Target, an Hfq-related domain-containing protein from Cyanobacteriota: MATEFDTGLPSTRQLQMLIRDQQTLEIKLLTGDVFSGVIVWQDAQAICLSVDGQTVLTMRAALAYIKITG

Starting nanobody, numbered sequentially along the chain: EVQVVESGGGLVQPGGSLRLSCAASGFTFSFSRSSVGWYRQAPGNQHERVAIITRSGNTYYPDSVKGRFTISRDNAKNTGYLQMNSLKSEDTAVYYCATRSRVSPYTLKEYWGQGTQVTVSS

Computed backbone of the complex, before any changes:
């Protein structure tokens, strides 16, 4: 049985809402890189951003934080 | 095709008010599934977002207009609104309405109007 955290995690729900609402975000990677854009889609391993019309595919394991800027 | 048309701009004295409208049409999906934003651009400046209202109704404003501008929407009329109160000369700009609409599982698209001029002068 998968852990119940994978299906009910607040972070998973928050990301789903950000995608649906098309909110602008600041995303910081563990590399120190910062992107300002909108999450277009996600899957188990990646979060896909649109940054000034360009696609930036980020890997979940490389994320430090996501800041909602609106 | 999706079309976005702004109206309500004009000349106003400092301290005055204007209400901008953003009429949208031609959506493959419904207007209610899009976010609506208002942007402005004065000569020599980049576009500044002054308001956004999301599909769930969340609103966001930069400090430069917070408390003076209010965004709203009427999904039954496919229309967004920007109420601008206590206008200042620095609010002079061309104001644009834009929508963010999902057009596929992997793609968002922005639809922009032609802009409406707002001039605040004493």

All structures and binding outcomes here were predicted by a computational model, and none was measured in an experiment.

The first mutant, S35->A/E110->T, was predicted to boost binding over the starting nanobody. In CDR1, S35 had hydrogen-bonded to the target's Q22, whereas alanine, which lacks the hydroxyl, only grazed it. Position 110 in CDR3 made no lasting target contact as either glutamate or threonine. These contacts did not explain the gain, and neither substitution could be credited alone. The mutant became the incumbent, the design on which further substitutions were made and judged.

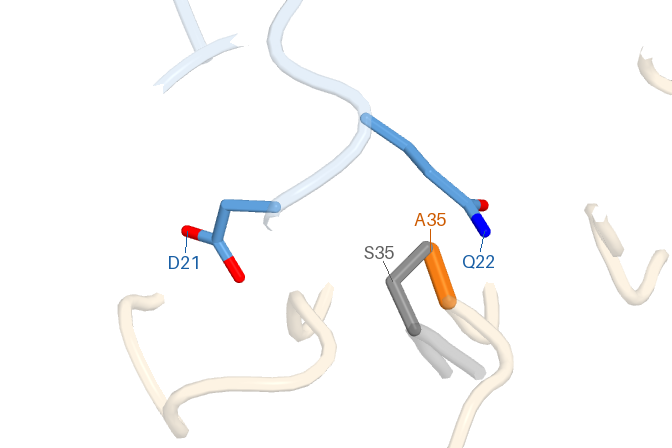
S35->A is shown beside target D21 and Q22, with the old side chain in gray, the new one in orange and target residues in blue. In every panel, a dashed line is a polar contact in that particular model; the description keeps to bonds found in a majority of the models.

S56->K/R100->V was strongly disfavored by the calculation. In CDR2, S56 had hydrogen-bonded to target D21 through both backbone and side chain. In CDR3, R100 had bonded to the backbone of target Q22 and rested against Q22 and V38. Lysine is much longer than serine, and valine has neither the reach nor the side-chain donors of arginine, so either change could have done harm. The mutant could not be placed reliably on the target, and the incumbent stood.

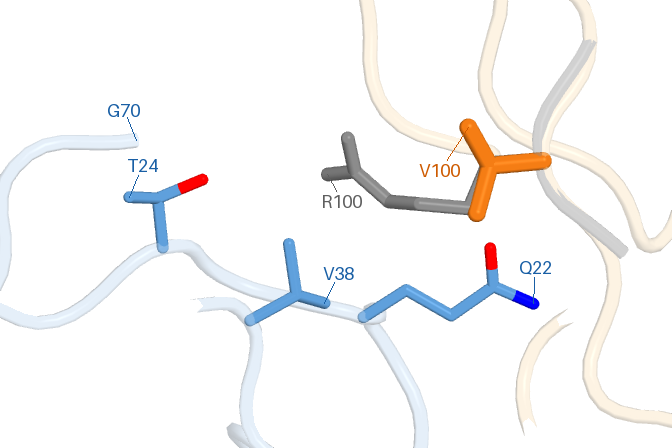
R100->V is overlaid on the incumbent's pose, near target Q22, T24, V38 and G70.

The CDR2 pair T54->K/Y60->T was computed to be highly unfavorable. T54 had lain against target D21 and hydrogen-bonded to it, while Y60 had bonded to target Q23 and leaned on G70, the target's last residue. No trustworthy binding arrangement emerged, and the pair was dropped. Crowding by lysine and loss of the aromatic ring were both plausible causes.

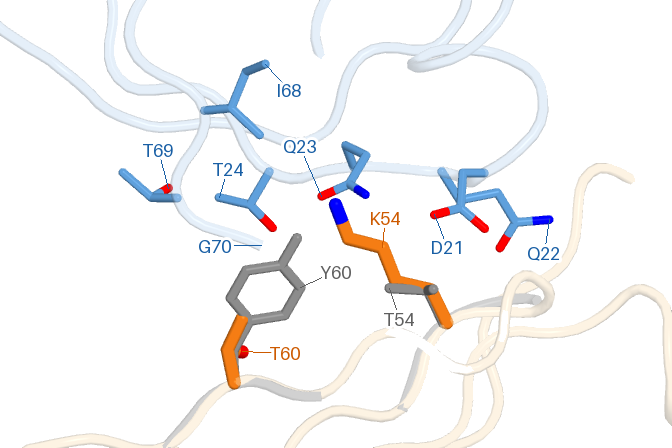
T54->K/Y60->T is drawn on the incumbent's pose, with target residues including D21, Q23 and G70.

R55->Q, also in CDR2, was favored by the calculation. Arginine and glutamine made the same backbone hydrogen bond to target D21, but elsewhere the binder's R100 gained a bond to target Q22. Removing a positive charge near the target's R20 may have eased repulsion and let the loops settle. Q55 was carried into the new incumbent.

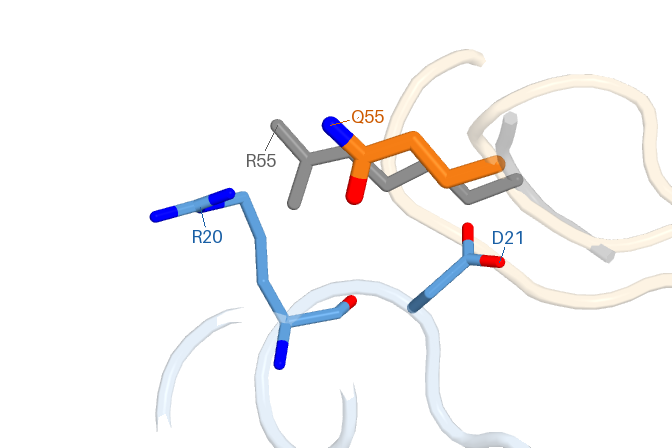
R55->Q appears next to target R20 and D21.

S34->T in CDR1 left predicted binding essentially unchanged. Serine had only brushed target Q22, and threonine made no consistent contact, which suggested that little depended on the difference between them. The incumbent kept S34.

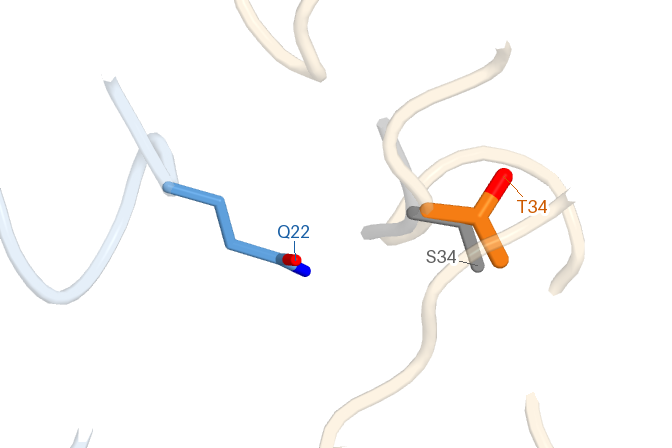
S34->T is shown with target Q22.

T54->K/N58->H was predicted to diminish binding sharply. Both original CDR2 side chains had hydrogen-bonded to target D21, and the mutant had no dependable pose from which to read new contacts. Although lysine can pair with aspartate, both mutants carrying K54 had now fared badly, perhaps because it fitted poorly where the compact threonine had sat. It was never tested alone, so this remained an inference. Neither substitution was kept.

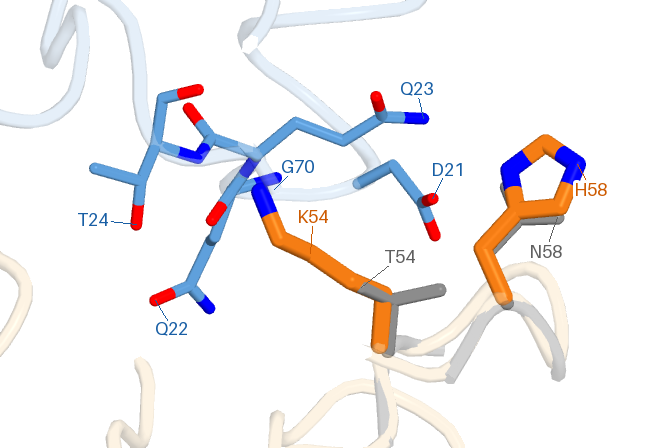
T54->K/N58->H is superimposed on the incumbent's pose, among target D21, Q22, Q23, T24 and G70.

N58->K/S101->N was computed to be roughly neutral. The hydrogen bond from N58 to target D21 gave way to a salt bridge from K58, while CDR3 position 101 stayed in glancing contact with target Q22. Position 58 evidently had room for a long, charged side chain. An exposed salt bridge often gains little over a hydrogen bond, because both charges must shed water to meet. The incumbent was retained.

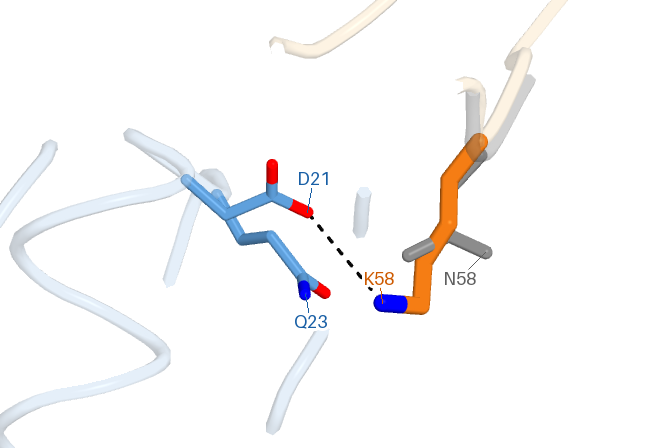
N58->K is shown alongside target D21 and Q23.

For Y60->N/S101->E, the computed effect was very unfavorable. Tyrosine had bonded to target Q23 and packed against G70, but the shorter asparagine only skimmed T69 and G70. E101 lost the faint contact that serine had made with target Q22, and the binder's R100 lost its bond to the Q22 backbone. The disturbance thus extended beyond the substituted positions, and the mutant was set aside.

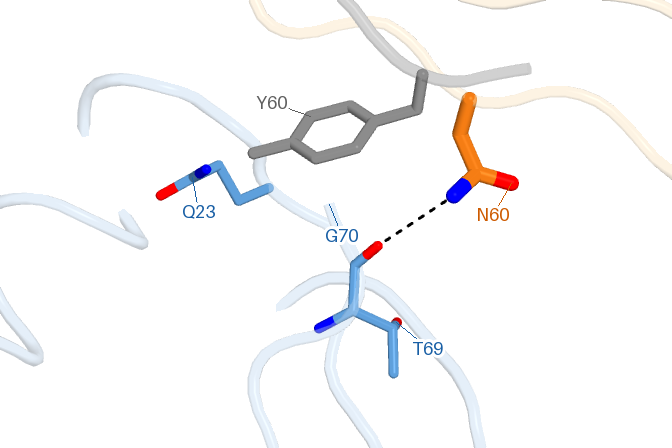
Y60->N is drawn with target Q23, T69 and G70.

S56->K on its own was heavily disfavored by the calculation. With the serine that had bonded to target D21 replaced, no credible complex was predicted. This substitution was therefore enough to cause the kind of loss seen with S56->K/R100->V, leaving the effect of V100 unknown. A small hydroxyl group probably suited this close approach to D21 better than a long chain, even one of complementary charge. S56 stayed.

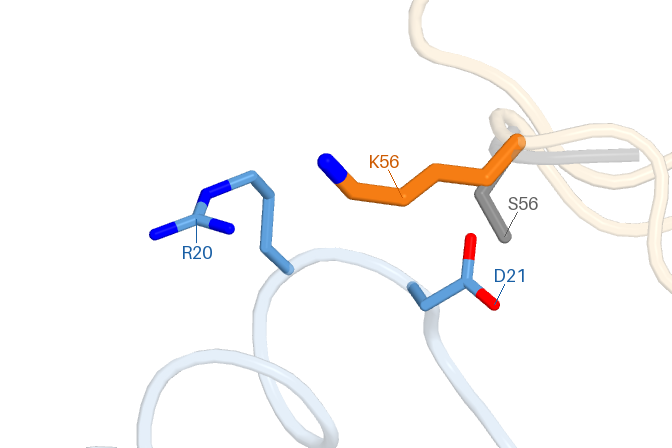
S56->K is placed on the incumbent's pose, beside target R20 and D21.

Another single substitution, Y60->S, was predicted to diminish binding greatly. Serine kept neither of tyrosine's contacts with target Q23 and G70. The binder's framework R49 also lost its hydrogen bond to the backbone of target G70, as did R100 to the backbone of target Q22. A large side chain at position 60 seemed to brace other parts of the interface, and the incumbent was unchanged.

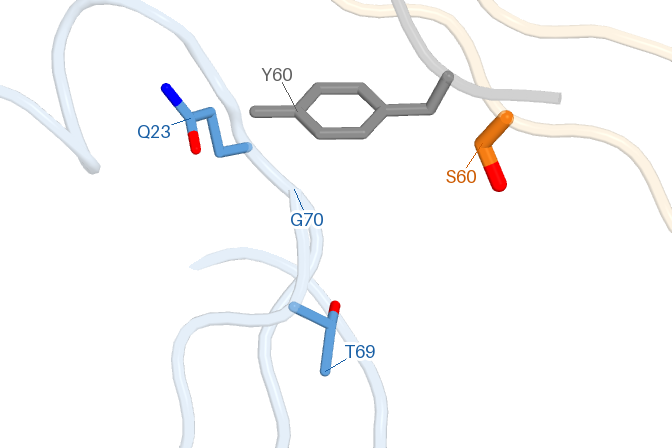
Y60->S appears with target Q23, T69 and G70.

Q55->P/Y60->H was computed to be favorable. Proline, which has no backbone NH, exchanged glutamine's backbone hydrogen bond to target D21 for packing against that residue. Histidine gave up the bond to target Q23 but still lay against G70, and R33 in the binder's CDR1 gained a backbone hydrogen bond to target Q22. Set beside the serine, threonine and asparagine mutants, this suggested that a ring at position 60 mattered more than the bond to Q23. Proline may also have stiffened CDR2, though the two effects could not be separated. Both substitutions entered the incumbent.

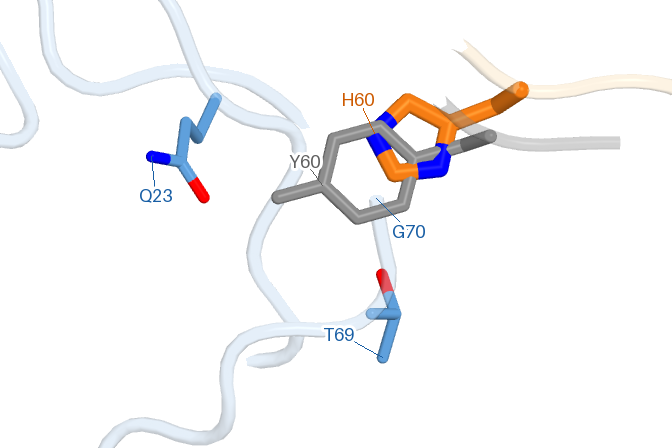
Y60->H is shown near target Q23, T69 and G70.

With H60->N/R102->L, binding was predicted to diminish severely. H60 had supplied the ring against target G70, and R102 in CDR3 had hydrogen-bonded to the backbone of V40, in a target strand. Asparagine has no ring, and a leucine side chain cannot form hydrogen bonds. The mutant's placement was too uncertain to show which loss mattered more, and it was not carried forward.

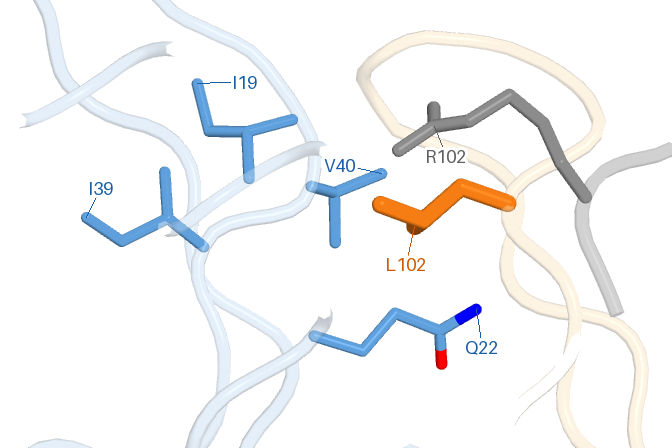
R102->L is overlaid on the incumbent's pose, with target I19, Q22, I39 and V40.

P55->Y/Y106->W was disfavored by a wide margin in the calculation. P55 had sat against target D21, and Y106 in CDR3 against target W41. Both replacements were bulkier and might have overfilled their sites, but without a reliable pose there were no new contacts to support that idea. The incumbent remained.

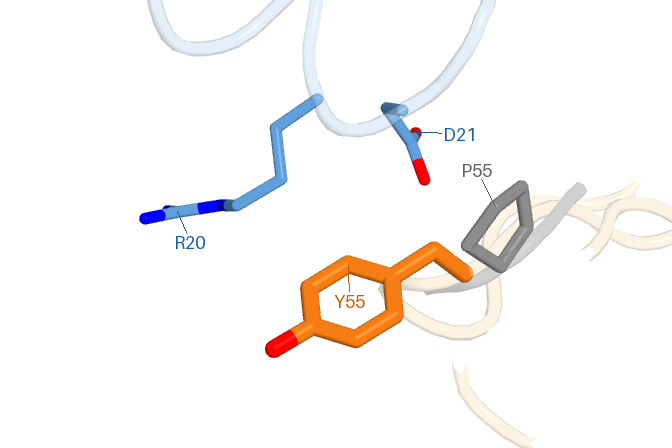
P55->Y is drawn beside target R20 and D21.

R100->L/Y106->T, both in CDR3, was computed to be strongly unfavorable. In the incumbent, R100 engaged target Q22 through backbone and side-chain hydrogen bonds while resting on V38, and Y106 met target W41. Leucine could offer packing but no polar tip, and threonine offered far less surface to a tryptophan ring. Either deficit might explain why no convincing pose was found, and both original residues were kept.

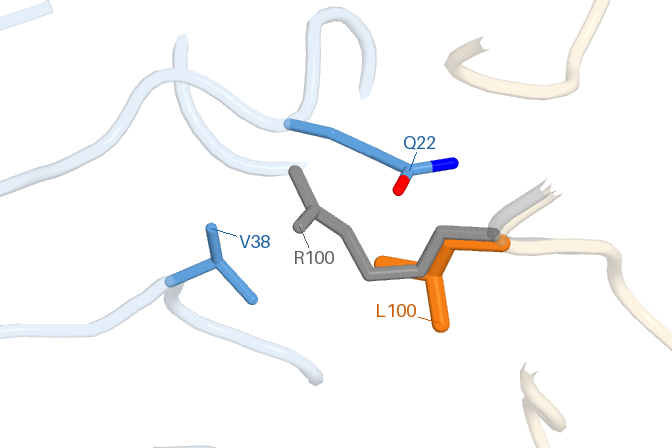
R100->L is set on the incumbent's pose, next to target Q22 and V38.

T54->Y/P55->R was predicted to diminish binding. Y54 lost threonine's hydrogen bond to target D21, although it spread across D21, Q22, Q23 and G70 and bonded to T24. R55 made a backbone hydrogen bond to D21 but pressed its positive charge close to target R20. Elsewhere, the binder's A35 lost its packing against Q22, and N58 its bond to D21. Repulsion would agree with the earlier result for R55->Q, and the large tyrosine may have displaced its neighbors. The incumbent held.

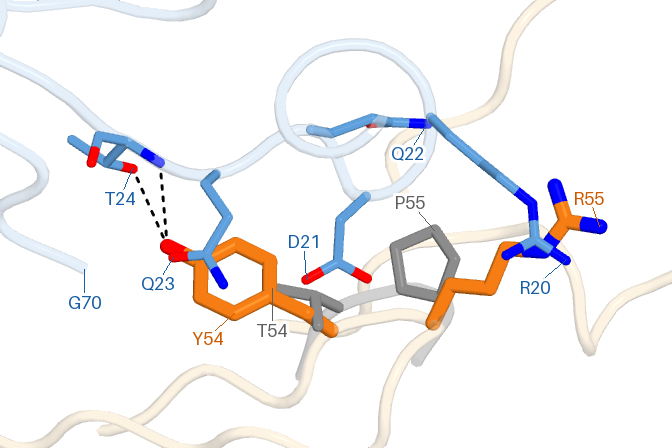
T54->Y/P55->R is shown among target R20, D21, Q22, Q23, T24 and G70.

T54->N/L108->I was disfavored by the calculation. N54 still touched target D21 but lacked threonine's hydrogen bond, while I108 in CDR3 met target Q22 and V40 as leucine had. The binder's A35 again lost its packing against Q22. The missing bond made position 54 the likelier cause, though isoleucine's different branching could have contributed. Neither substitution was adopted.

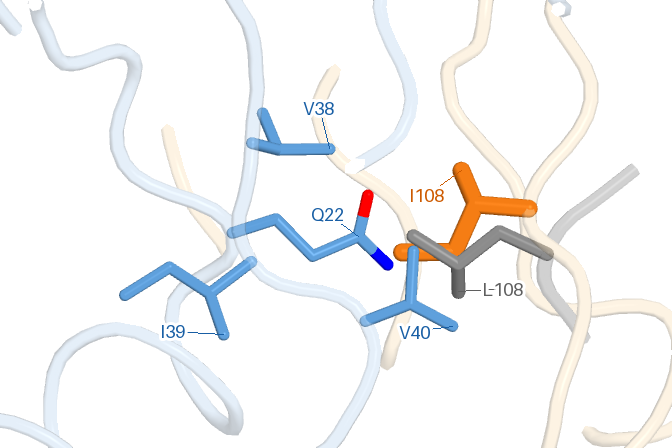
L108->I appears with target Q22, V38, I39 and V40.

The best design of the series carried S35->A/R55->P/Y60->H/E110->T relative to the start. It was computed to be far more favorable than the starting nanobody, with moderate confidence in its modelled interface.

Final nanobody: EVQVVESGGGLVQPGGSLRLSCAASGFTFSFSRSAVGWYRQAPGNQHERVAIITPSGNTHYPDSVKGRFTISRDNAKNTGYLQMNSLKSEDTAVYYCATRSRVSPYTLKTYWGQGTQVTVSS

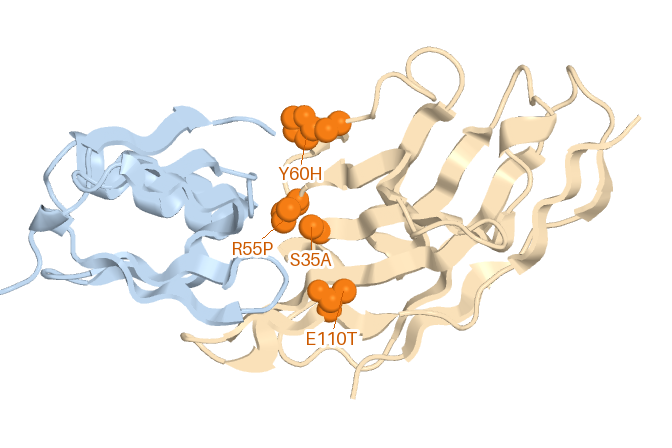
The whole final complex is shown with the target in pale blue, the binder in pale orange and side chains that differ from the start as orange spheres.

Overall, the predictions favored a binder that gripped target D21 with CDR2 and target Q22 with CDR1 and CDR3. Around D21, they favored small hydroxyl side chains at binder positions 54 and 56, a hydrogen-bond donor at 58, where lysine was tolerated, and uncharged glutamine or proline at 55. Position 60 did best with an aromatic ring against target G70. Target Q22 was met by the binder's R33 backbone, the small A35 and the long, polar R100. Along the target strand, the favored design kept R102 bonded to the V40 backbone, hydrophobic L108 against V40 and aromatic Y106 against W41, although these CDR3 residues, like R100, were only ever changed in pairs. The clearest things to avoid were lysine at 56 and serine at 60, each disfavored alone. Paired substitutions also argued against bulk at 54, other ringless residues at 60 and a positive charge facing target R20.